# Fitting a nanobody to an acidobacterial carrier domain

The site on this carrier domain-containing protein, from an Acidobacteriota bacterium, posed a mixed chemical problem. Methionine, valine and leucine side chains lay close to serines and acidic groups, so a binder had to cover greasy surface without stranding polar atoms.

Target sequence: MEDLVPKIQKAFEAAFGIDPETITIDSTPSDIPAWDSMGHVQLASSLERIFGLSFDVEDLMEMEDVKKIVKVVQFKLGKVQRVEVREVELRGPTGPAVGTELTSD

Starting nanobody (VHH): EVQLQASGGGLVQAGGSLRLSCAASGSVLSIFNPAWYRQSPGKERELVAKSLFGKTDYADSVKGRFTISNDAAKNTVDLQMNSLKPEDTAVYYCNALLVVRGGGRPVLENVWGQGTQVTVSS

In silico complex, binder last:
């Protein structure tokens, strides 16, 4: 599993125009003035683009600091990986996959 | 279809208090990450208070005097403003992510309320 922090830092730079190296695993909205209600949506959009993910409402409501962002992204990437492997395994004569956890939420 | 409506503004003497309220209406399940902003004549809109994930933060100019609070049962966000100064004169706006019930899955919408005027006389 790759270290996610560099890509998360890039998402903060893209969303807020800030120096990515100022973002650490301990960063919170209190540390980052641009991280307000609108900024949260902008940050989530940047994370989706950079990681190739899609966040639902529950994901957005859980992403309260960088630690939580790491956990949500790790979970979504793990879900993506499981779905992709299962889709490949089921492409033979069987119909659409059942019980897979697709990445395209 | 969903709206935020700010109210509670008015004219008040320096040292007085006002309580602003921002009410969500429409197919709103809850208010998430609310904030209050203000804009004085000739200045840019500035953040006054935000409550993100239950953690409140305030502009230095209002710390200790203003308090943001959230009432999930009423789908309202309030700003209690104490010890008001003439410098607090501005139009106050609320902003939040609204969890909106549609025909399918809930979504988050970033919504701004219409402003409410606060005027503090000396």
């Amino acid at each position: 599993m790759e270290d996610l922090v560099p890509k998360i830092q890039k998402a903060f730079e893209a969303a807020f125009g800030i120096d990515p190296e100022t973002i650490t695993i301990d960063s919170t909205p209190s540390d980052i003035p641009a991280w307000d209600s609108m900024g949260h949506v902008q940050l989530a959009s940047s994370l989706e683009r950079i990681f190739g993910l899609s966040f639902d409402v529950e994901d957005l409501m859980e992403m309260e600091d960088v630690k939580k962002i790491v956990k949500v992204v790790q979970f979504k990437l793990g879900k993506v990986q499981r779905v992709e492997v299962r889709e490949v395994e089921l492409r033979g004569p069987t119909g659409p996959a059942v019980g897979t956890e697709l990445t395209s939420d | 279809e969903v709206q935020l409506q700010a109210s509670g503004g008015g004219l008040v003497q320096a040292g007085g208090s006002l309580r602003l309220s921002c009410a969500a209406s429409g197919s709103v399940l809850s208010i998430f990450n609310p904030a209050w902003y203000r804009q004085s004549p000739g200045k840019e809109r500035e953040l006054v208070a935000k409550s993100l994930f239950g953690k409140t933060d305030y502009a230095d100019s209002v710390k200790g005097r203003f308090t943001i609070s959230n009432d999930a049962a009423k789908n309202t966000v309030d700003l209690q403003m104490n010890s008001l100064k003439p410098e607090d004169t501005a139009v106050y706006y609320c902003n939040a992510l609204l969890v909106v019930r549609g025909g399918g899955r809930p979504v988050l919408e970033n919504v701004w309320g219409q402003g409410t005027q606060v005027t503090v006389s000396s």

Every structure and outcome here was computed, and no affinity was measured. Numbering runs sequentially along each chain, not by an antibody scheme. Residues belong to the binder unless labelled as the target's. Each mutant was built on, and compared with, the best design so far, called the baseline.

## 1. Leu52→Asp + Leu108→Ile

These edits rendered the binder less sticky in the prediction. Leu52 in CDR2 had rested on target Pro29, Trp35 and Asp36, and Leu108 in CDR3 on target Val57 and Leu60. The mutant had no reliable pose, but a carboxylate plausibly suited a partly greasy, partly acidic patch poorly.

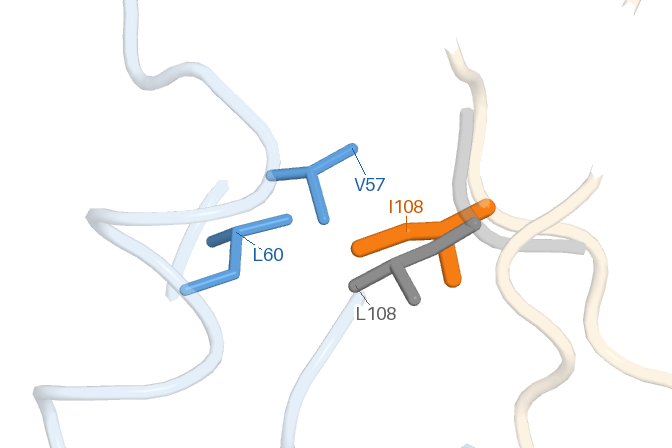
Leu108→Ile laid onto the earlier pose near target Val57 and Leu60, with the old side chain gray, the new one orange and target residues blue. In every panel, a dashed line is a polar contact in that particular model; the description keeps to bonds found in a majority of the models.

## 2. Asp57→Glu + Leu108→Phe

Expected binding was on par with the baseline's, which stayed. Glu57 in CDR2 kept the hydrogen bond to target Ser30, and Phe108 added target Met61 to leucine's contacts. Framework Tyr37 lost its bond to target Asp36, however, and Lys50 and Leu52 let go of target Trp35, perhaps cancelling any gain.

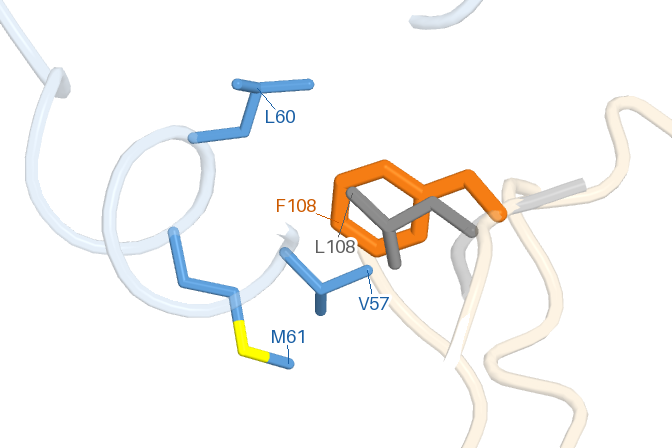
Leu108→Phe with target Val57, Leu60 and Met61.

## 3. Phe32→Ile + Asn95→Gln

This mutant looked like a worse binder in the model. Phe32 in CDR1 had leaned on target Met61, while Asn95 in CDR3 only grazed target Ser37 and Met38. Losing a ring that cradled methionine may have mattered, though no dependable pose emerged to check this.

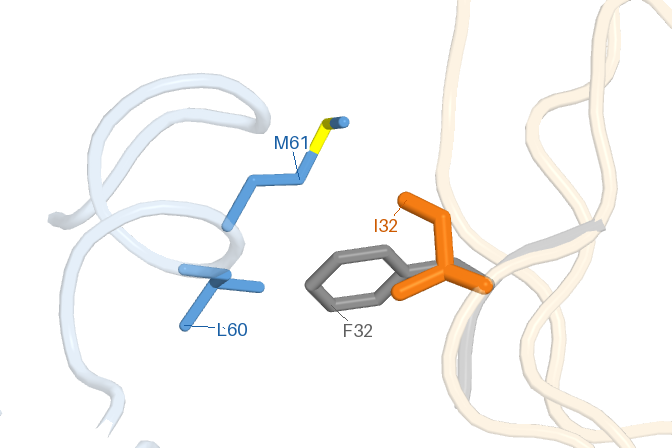
Phe32→Ile laid onto the earlier pose near target Leu60 and Met61.

## 4. Phe32→Trp + Phe53→Leu

The pair produced weaker predicted binding. Both phenylalanines had touched target Met61, and Phe53 in CDR2 also met target His40, Met63 and Glu64. One ring grew as the other vanished, and the uncertain pose left the cause unresolved.

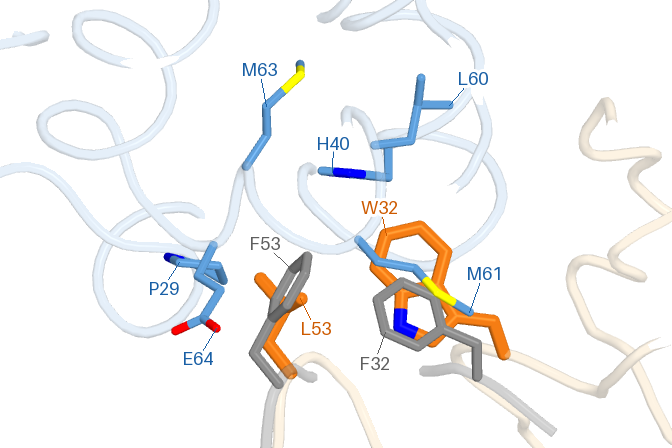
Phe32→Trp + Phe53→Leu with target His40, Leu60, Met61, Met63 and Glu64.

## 5. Leu97→Tyr + Leu108→Lys

These CDR3 edits lowered the modelled affinity. Leu97 had covered target Val41 while its backbone bonded to target Ser37. The mutant could not be placed confidently. A bulky phenol here and a charge facing target Val57 and Leu60 were both plausible liabilities.

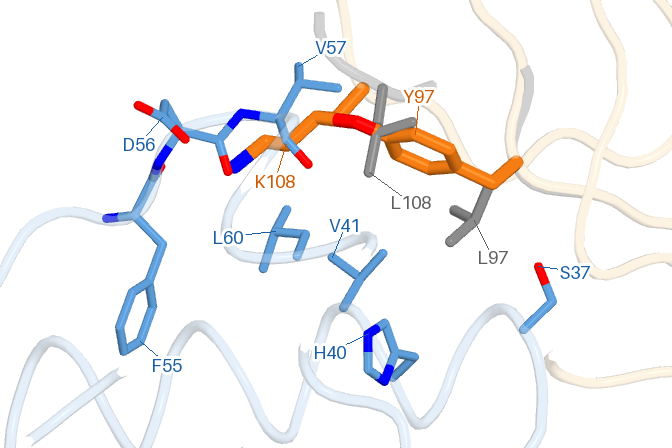
Leu97→Tyr + Leu108→Lys laid onto the earlier pose near target Ser37, Val41, Val57 and Leu60.

## 6. Asn33→Ile + Leu52→Phe

Binding was expected to be stronger, and this mutant became the baseline. Asn33 in CDR1 had scarcely reached the target, whereas Ile33 settled against target Asp36, Ser37 and His40. Phe52 kept target Pro29 and Trp35, trading target Asp36 for His40 and Glu64.

Elsewhere, Phe53 reached target Glu62, Val99 met target Met61, and Asn110 bonded to target Ser37. Fuller packing around the target's histidine probably helped, though neither edit was tested alone.

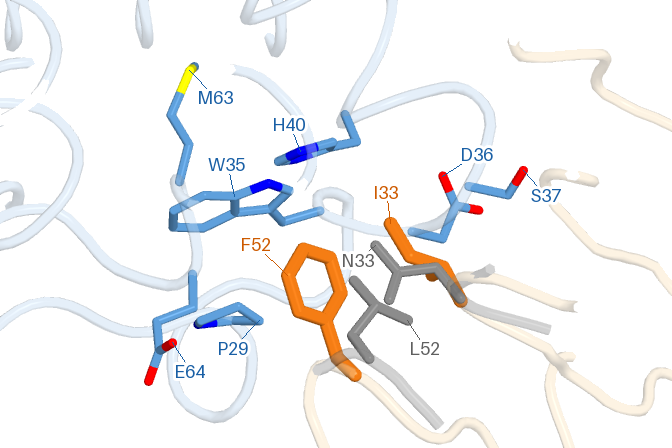
Asn33→Ile + Leu52→Phe with target Pro29, Trp35, Ser37, His40 and Glu64.

## 7. Pro106→Lys + Asn110→Asp

This CDR3 mutant looked like a better binder in the prediction and was carried forward. Pro106 had only brushed target Val57; Lys106 lay against it and formed a salt bridge with target Glu58. Asp110 retained asparagine's contacts with target Ser37 and Met38, and its charge may have strengthened the hydrogen bond to that serine. Either edit could have supplied the gain.

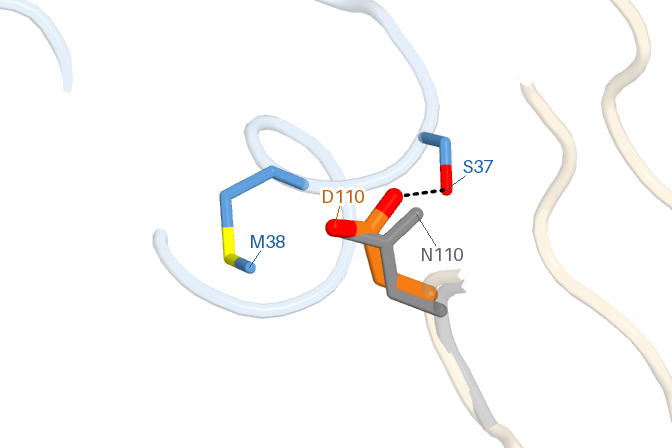
Asn110→Asp with target Ser37 and Met38.

## 8. Lys50→Ser + Leu108→Tyr

The result was much weaker predicted binding, with no trustworthy pose. Lys50 in CDR2 had donated hydrogen bonds to the backbone of target Pro29, Ile32 and Trp35, a reach serine could hardly match. Since position 108 had tolerated a ring earlier, the lysine was the likelier loss, although tyrosine's hydroxyl could also have hurt.

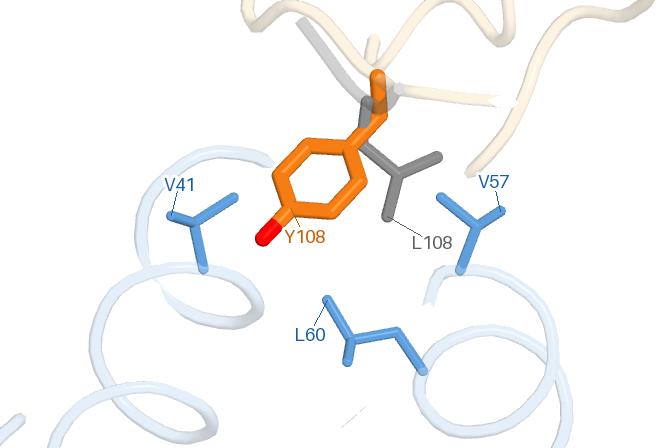
Leu108→Tyr laid onto the earlier pose near target Val41, Val57 and Leu60.

## 9. Phe32→Asp + Leu97→Gln

These edits made the modelled binder less sticky and changed its pose. Phe32 had covered target Leu60 and Met61, but Asp32 found no lasting partner. Gln97 bonded to target Ser37 yet gave up leucine's packing on target Ser37, His40 and Val41. Polar groups apparently could not replace that nonpolar cover.

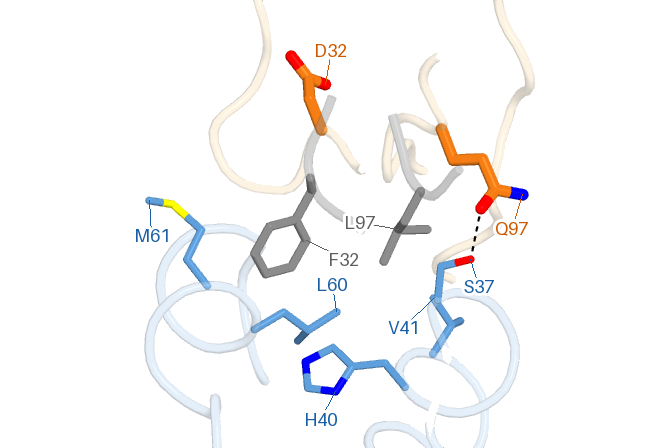
Phe32→Asp + Leu97→Gln with target Ser37, His40, Val41, Leu60 and Met61.

## 10. Phe32→Leu + Leu97→Ser

Expected binding fell below the baseline's. Leu32 held target Met61 but not Leu60. Ser97 kept the backbone bond to target Ser37 and added a side-chain one, but lost leucine's packing. Val99 and Leu108 also lost hydrophobic contacts, suggesting that the added bond did not repay the uncovered surface.

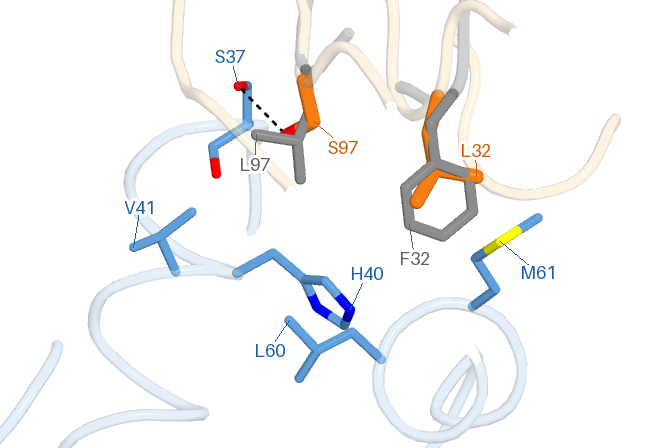
Phe32→Leu + Leu97→Ser with target Ser37, His40, Val41, Leu60 and Met61.

## 11. Ile33→Glu + Phe53→Leu

This looked like a far worse binder, and the model settled on no clear pose. Ile33 had sat against target Asp36, Ser37 and His40, so glutamate may have met repulsion from the aspartate. Phe53 had lain along target Met61 through Glu64, and its replacement's share of the loss was unknown.

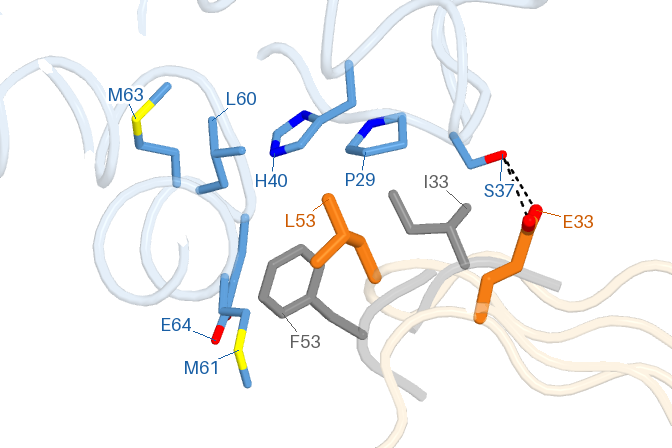
Ile33→Glu + Phe53→Leu with target Ser37, His40, Met61, Met63 and Glu64.

## 12. Phe52→Tyr + Lys106→Val

The pair weakened predicted binding. Tyr52 bonded to the backbone of target Ser30 and kept target Pro29, but left target Trp35, His40 and Glu64. Its hydroxyl seemed to draw the ring out of position. Val106 lost the salt bridge and hardly met target Val57, so either edit could have contributed.

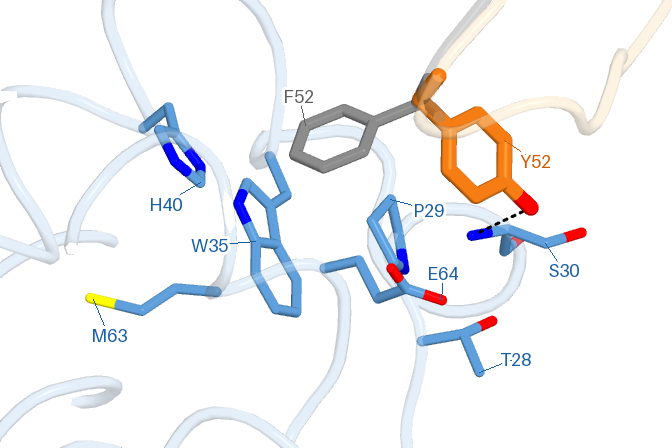
Phe52→Tyr with target Pro29, Ser30, Trp35, His40 and Glu64.

## 13. Pro34→Ala + Phe53→Gly

These edits rendered the binder far stickier in the prediction, making it the new baseline. Position 34 in CDR1 had no steady target contact before or after. Gly53 gave up the ring's packing along target Met61 through Glu64, while Lys50 gained contact with target Pro29 and Asp36.

The contacts did not explain so large a gain. Removing proline and introducing glycine both free the backbone, which may have let the loops seat better.

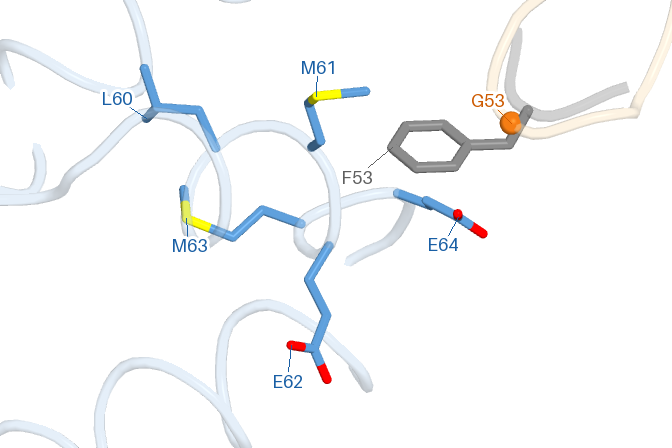
Phe53→Gly with target Met61, Glu62, Met63 and Glu64.

## 14. Ile33→Asn + Phe52→Trp

Binding was expected to be much weaker than the baseline's. Restoring Asn33 removed the packing on target Ser37 and His40, and Trp52 exchanged target Glu64 for Asp36. Phe32 lost target Leu60, Lys50 lost its packing on target Pro29, and Tyr37 its bond to target Asp36. A gap beside an oversized ring may have unsettled these neighbours.

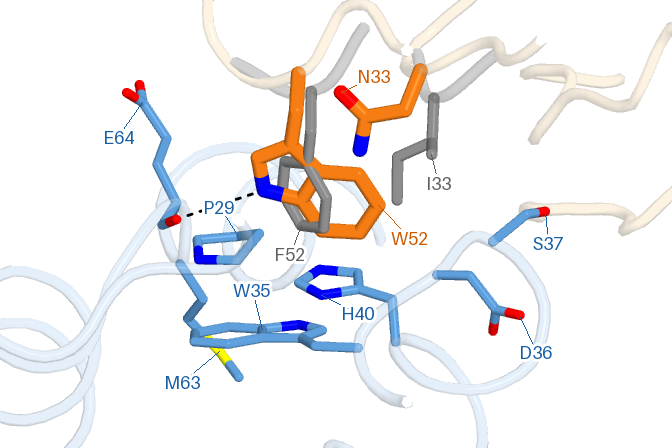
Ile33→Asn + Phe52→Trp with target Pro29, Trp35, Asp36, Ser37 and His40.

## 15. Asp57→Lys + Lys106→Asp

This mutant looked neither better nor worse in the model and was not kept. Lys57 still touched target Ser30, without a hydrogen bond, and Asp106 lost the bridge to target Glu58 and most contact with target Val57. Neither polar interaction seemed essential, unless the charge reversals offset each other.

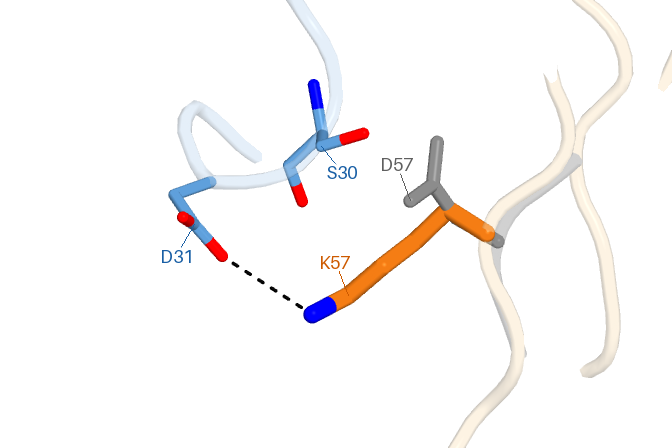
Asp57→Lys with target Ser30 and Asp31.

## 16. Phe32→Leu + Ile33→Pro

The outcome was far weaker predicted binding. Leu32 again missed target Leu60, though Pro33 preserved isoleucine's contacts. Thr56 gained a backbone bond to target Ser30, but Lys50 lost its bond to target Trp35 and its packing on target Pro29 and Asp36. Proline may have constrained CDR1 enough to shift the interface.

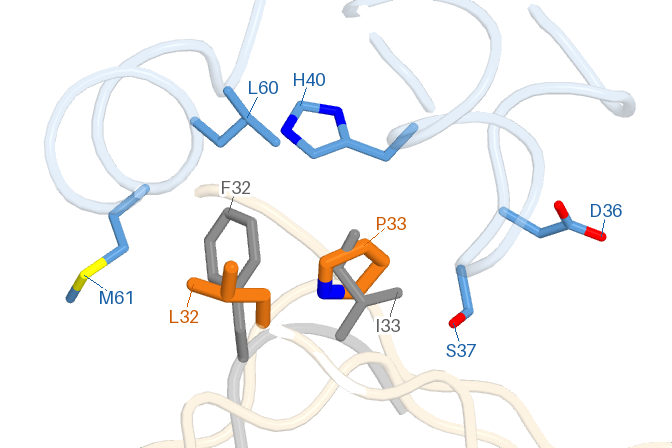
Phe32→Leu + Ile33→Pro with target Ser37, His40, Leu60 and Met61.

## 17. Ile33→Met + Asp57→Ser

These edits reduced the modelled affinity. Met33 added target Asp36 to its contacts as Lys50 lost it, and Phe32 moved from target Leu60 to His40. Ser57 made no hydrogen bond to target Ser30. Because Lys57 had lacked that bond without a net penalty, crowding by methionine seemed the likelier cause.

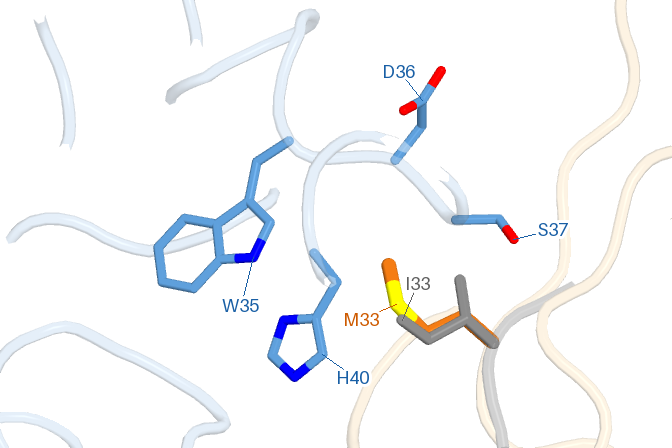
Ile33→Met with target Trp35, Asp36, Ser37 and His40.

## 18. Phe52→Ile + Asn95→Asp

Expected binding was far below the baseline's. Ile52 kept target Pro29 and Trp35 but fell short of target His40 and Glu64. Asp95 put a negative charge near target Asp36, which Lys50 no longer leaned on. Lost packing and repulsion probably compounded each other.

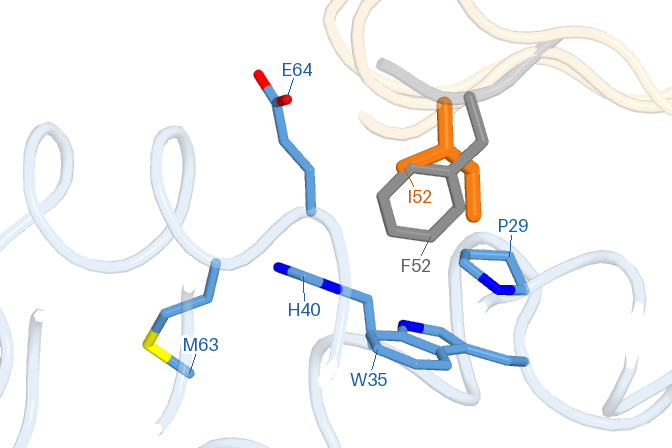
Phe52→Ile with target Pro29, Trp35, His40, Met63 and Glu64.

## The final design and what the target wants

Mutant 13 was the best overall, with a confidently modelled interface and far better predicted binding than the start. It carried Asn33→Ile + Pro34→Ala + Leu52→Phe + Phe53→Gly + Pro106→Lys + Asn110→Asp.

Final sequence: EVQLQASGGGLVQAGGSLRLSCAASGSVLSIFIAAWYRQSPGKERELVAKSFGGKTDYADSVKGRFTISNDAAKNTVDLQMNSLKPEDTAVYYCNALLVVRGGGRKVLEDVWGQGTQVTVSS

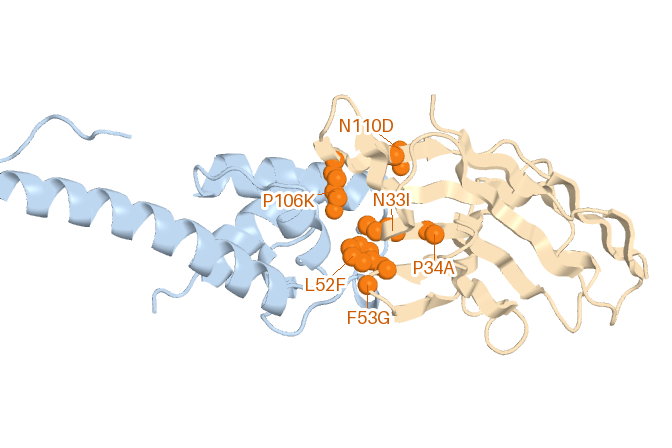
The final complex, with the target pale blue, the binder pale orange and side chains that differ from the start as orange spheres.

The predictions favored closely fitted nonpolar side chains: Phe32 on target Leu60 and Met61, Ile33 on target Ser37 and His40, Phe52 between target Pro29, Trp35 and His40, and Leu97 over target Val41. Leucine or phenylalanine at 108 covered target Val57 and Leu60, and Ala34 with Gly53 was favored as a pair.

The favored polar anchors were Lys50 on the target's backbone, Tyr37 on target Asp36, and Asp110 with the backbone of Ala96 and Leu97 on target Ser37. Positions 57 and 106 appeared more forgiving. Although edits were only tested in pairs, the predictions argued against new acids near target Asp36, polar replacements at 32 or 97, shortening Lys50, and departing from Ile33 or Phe52.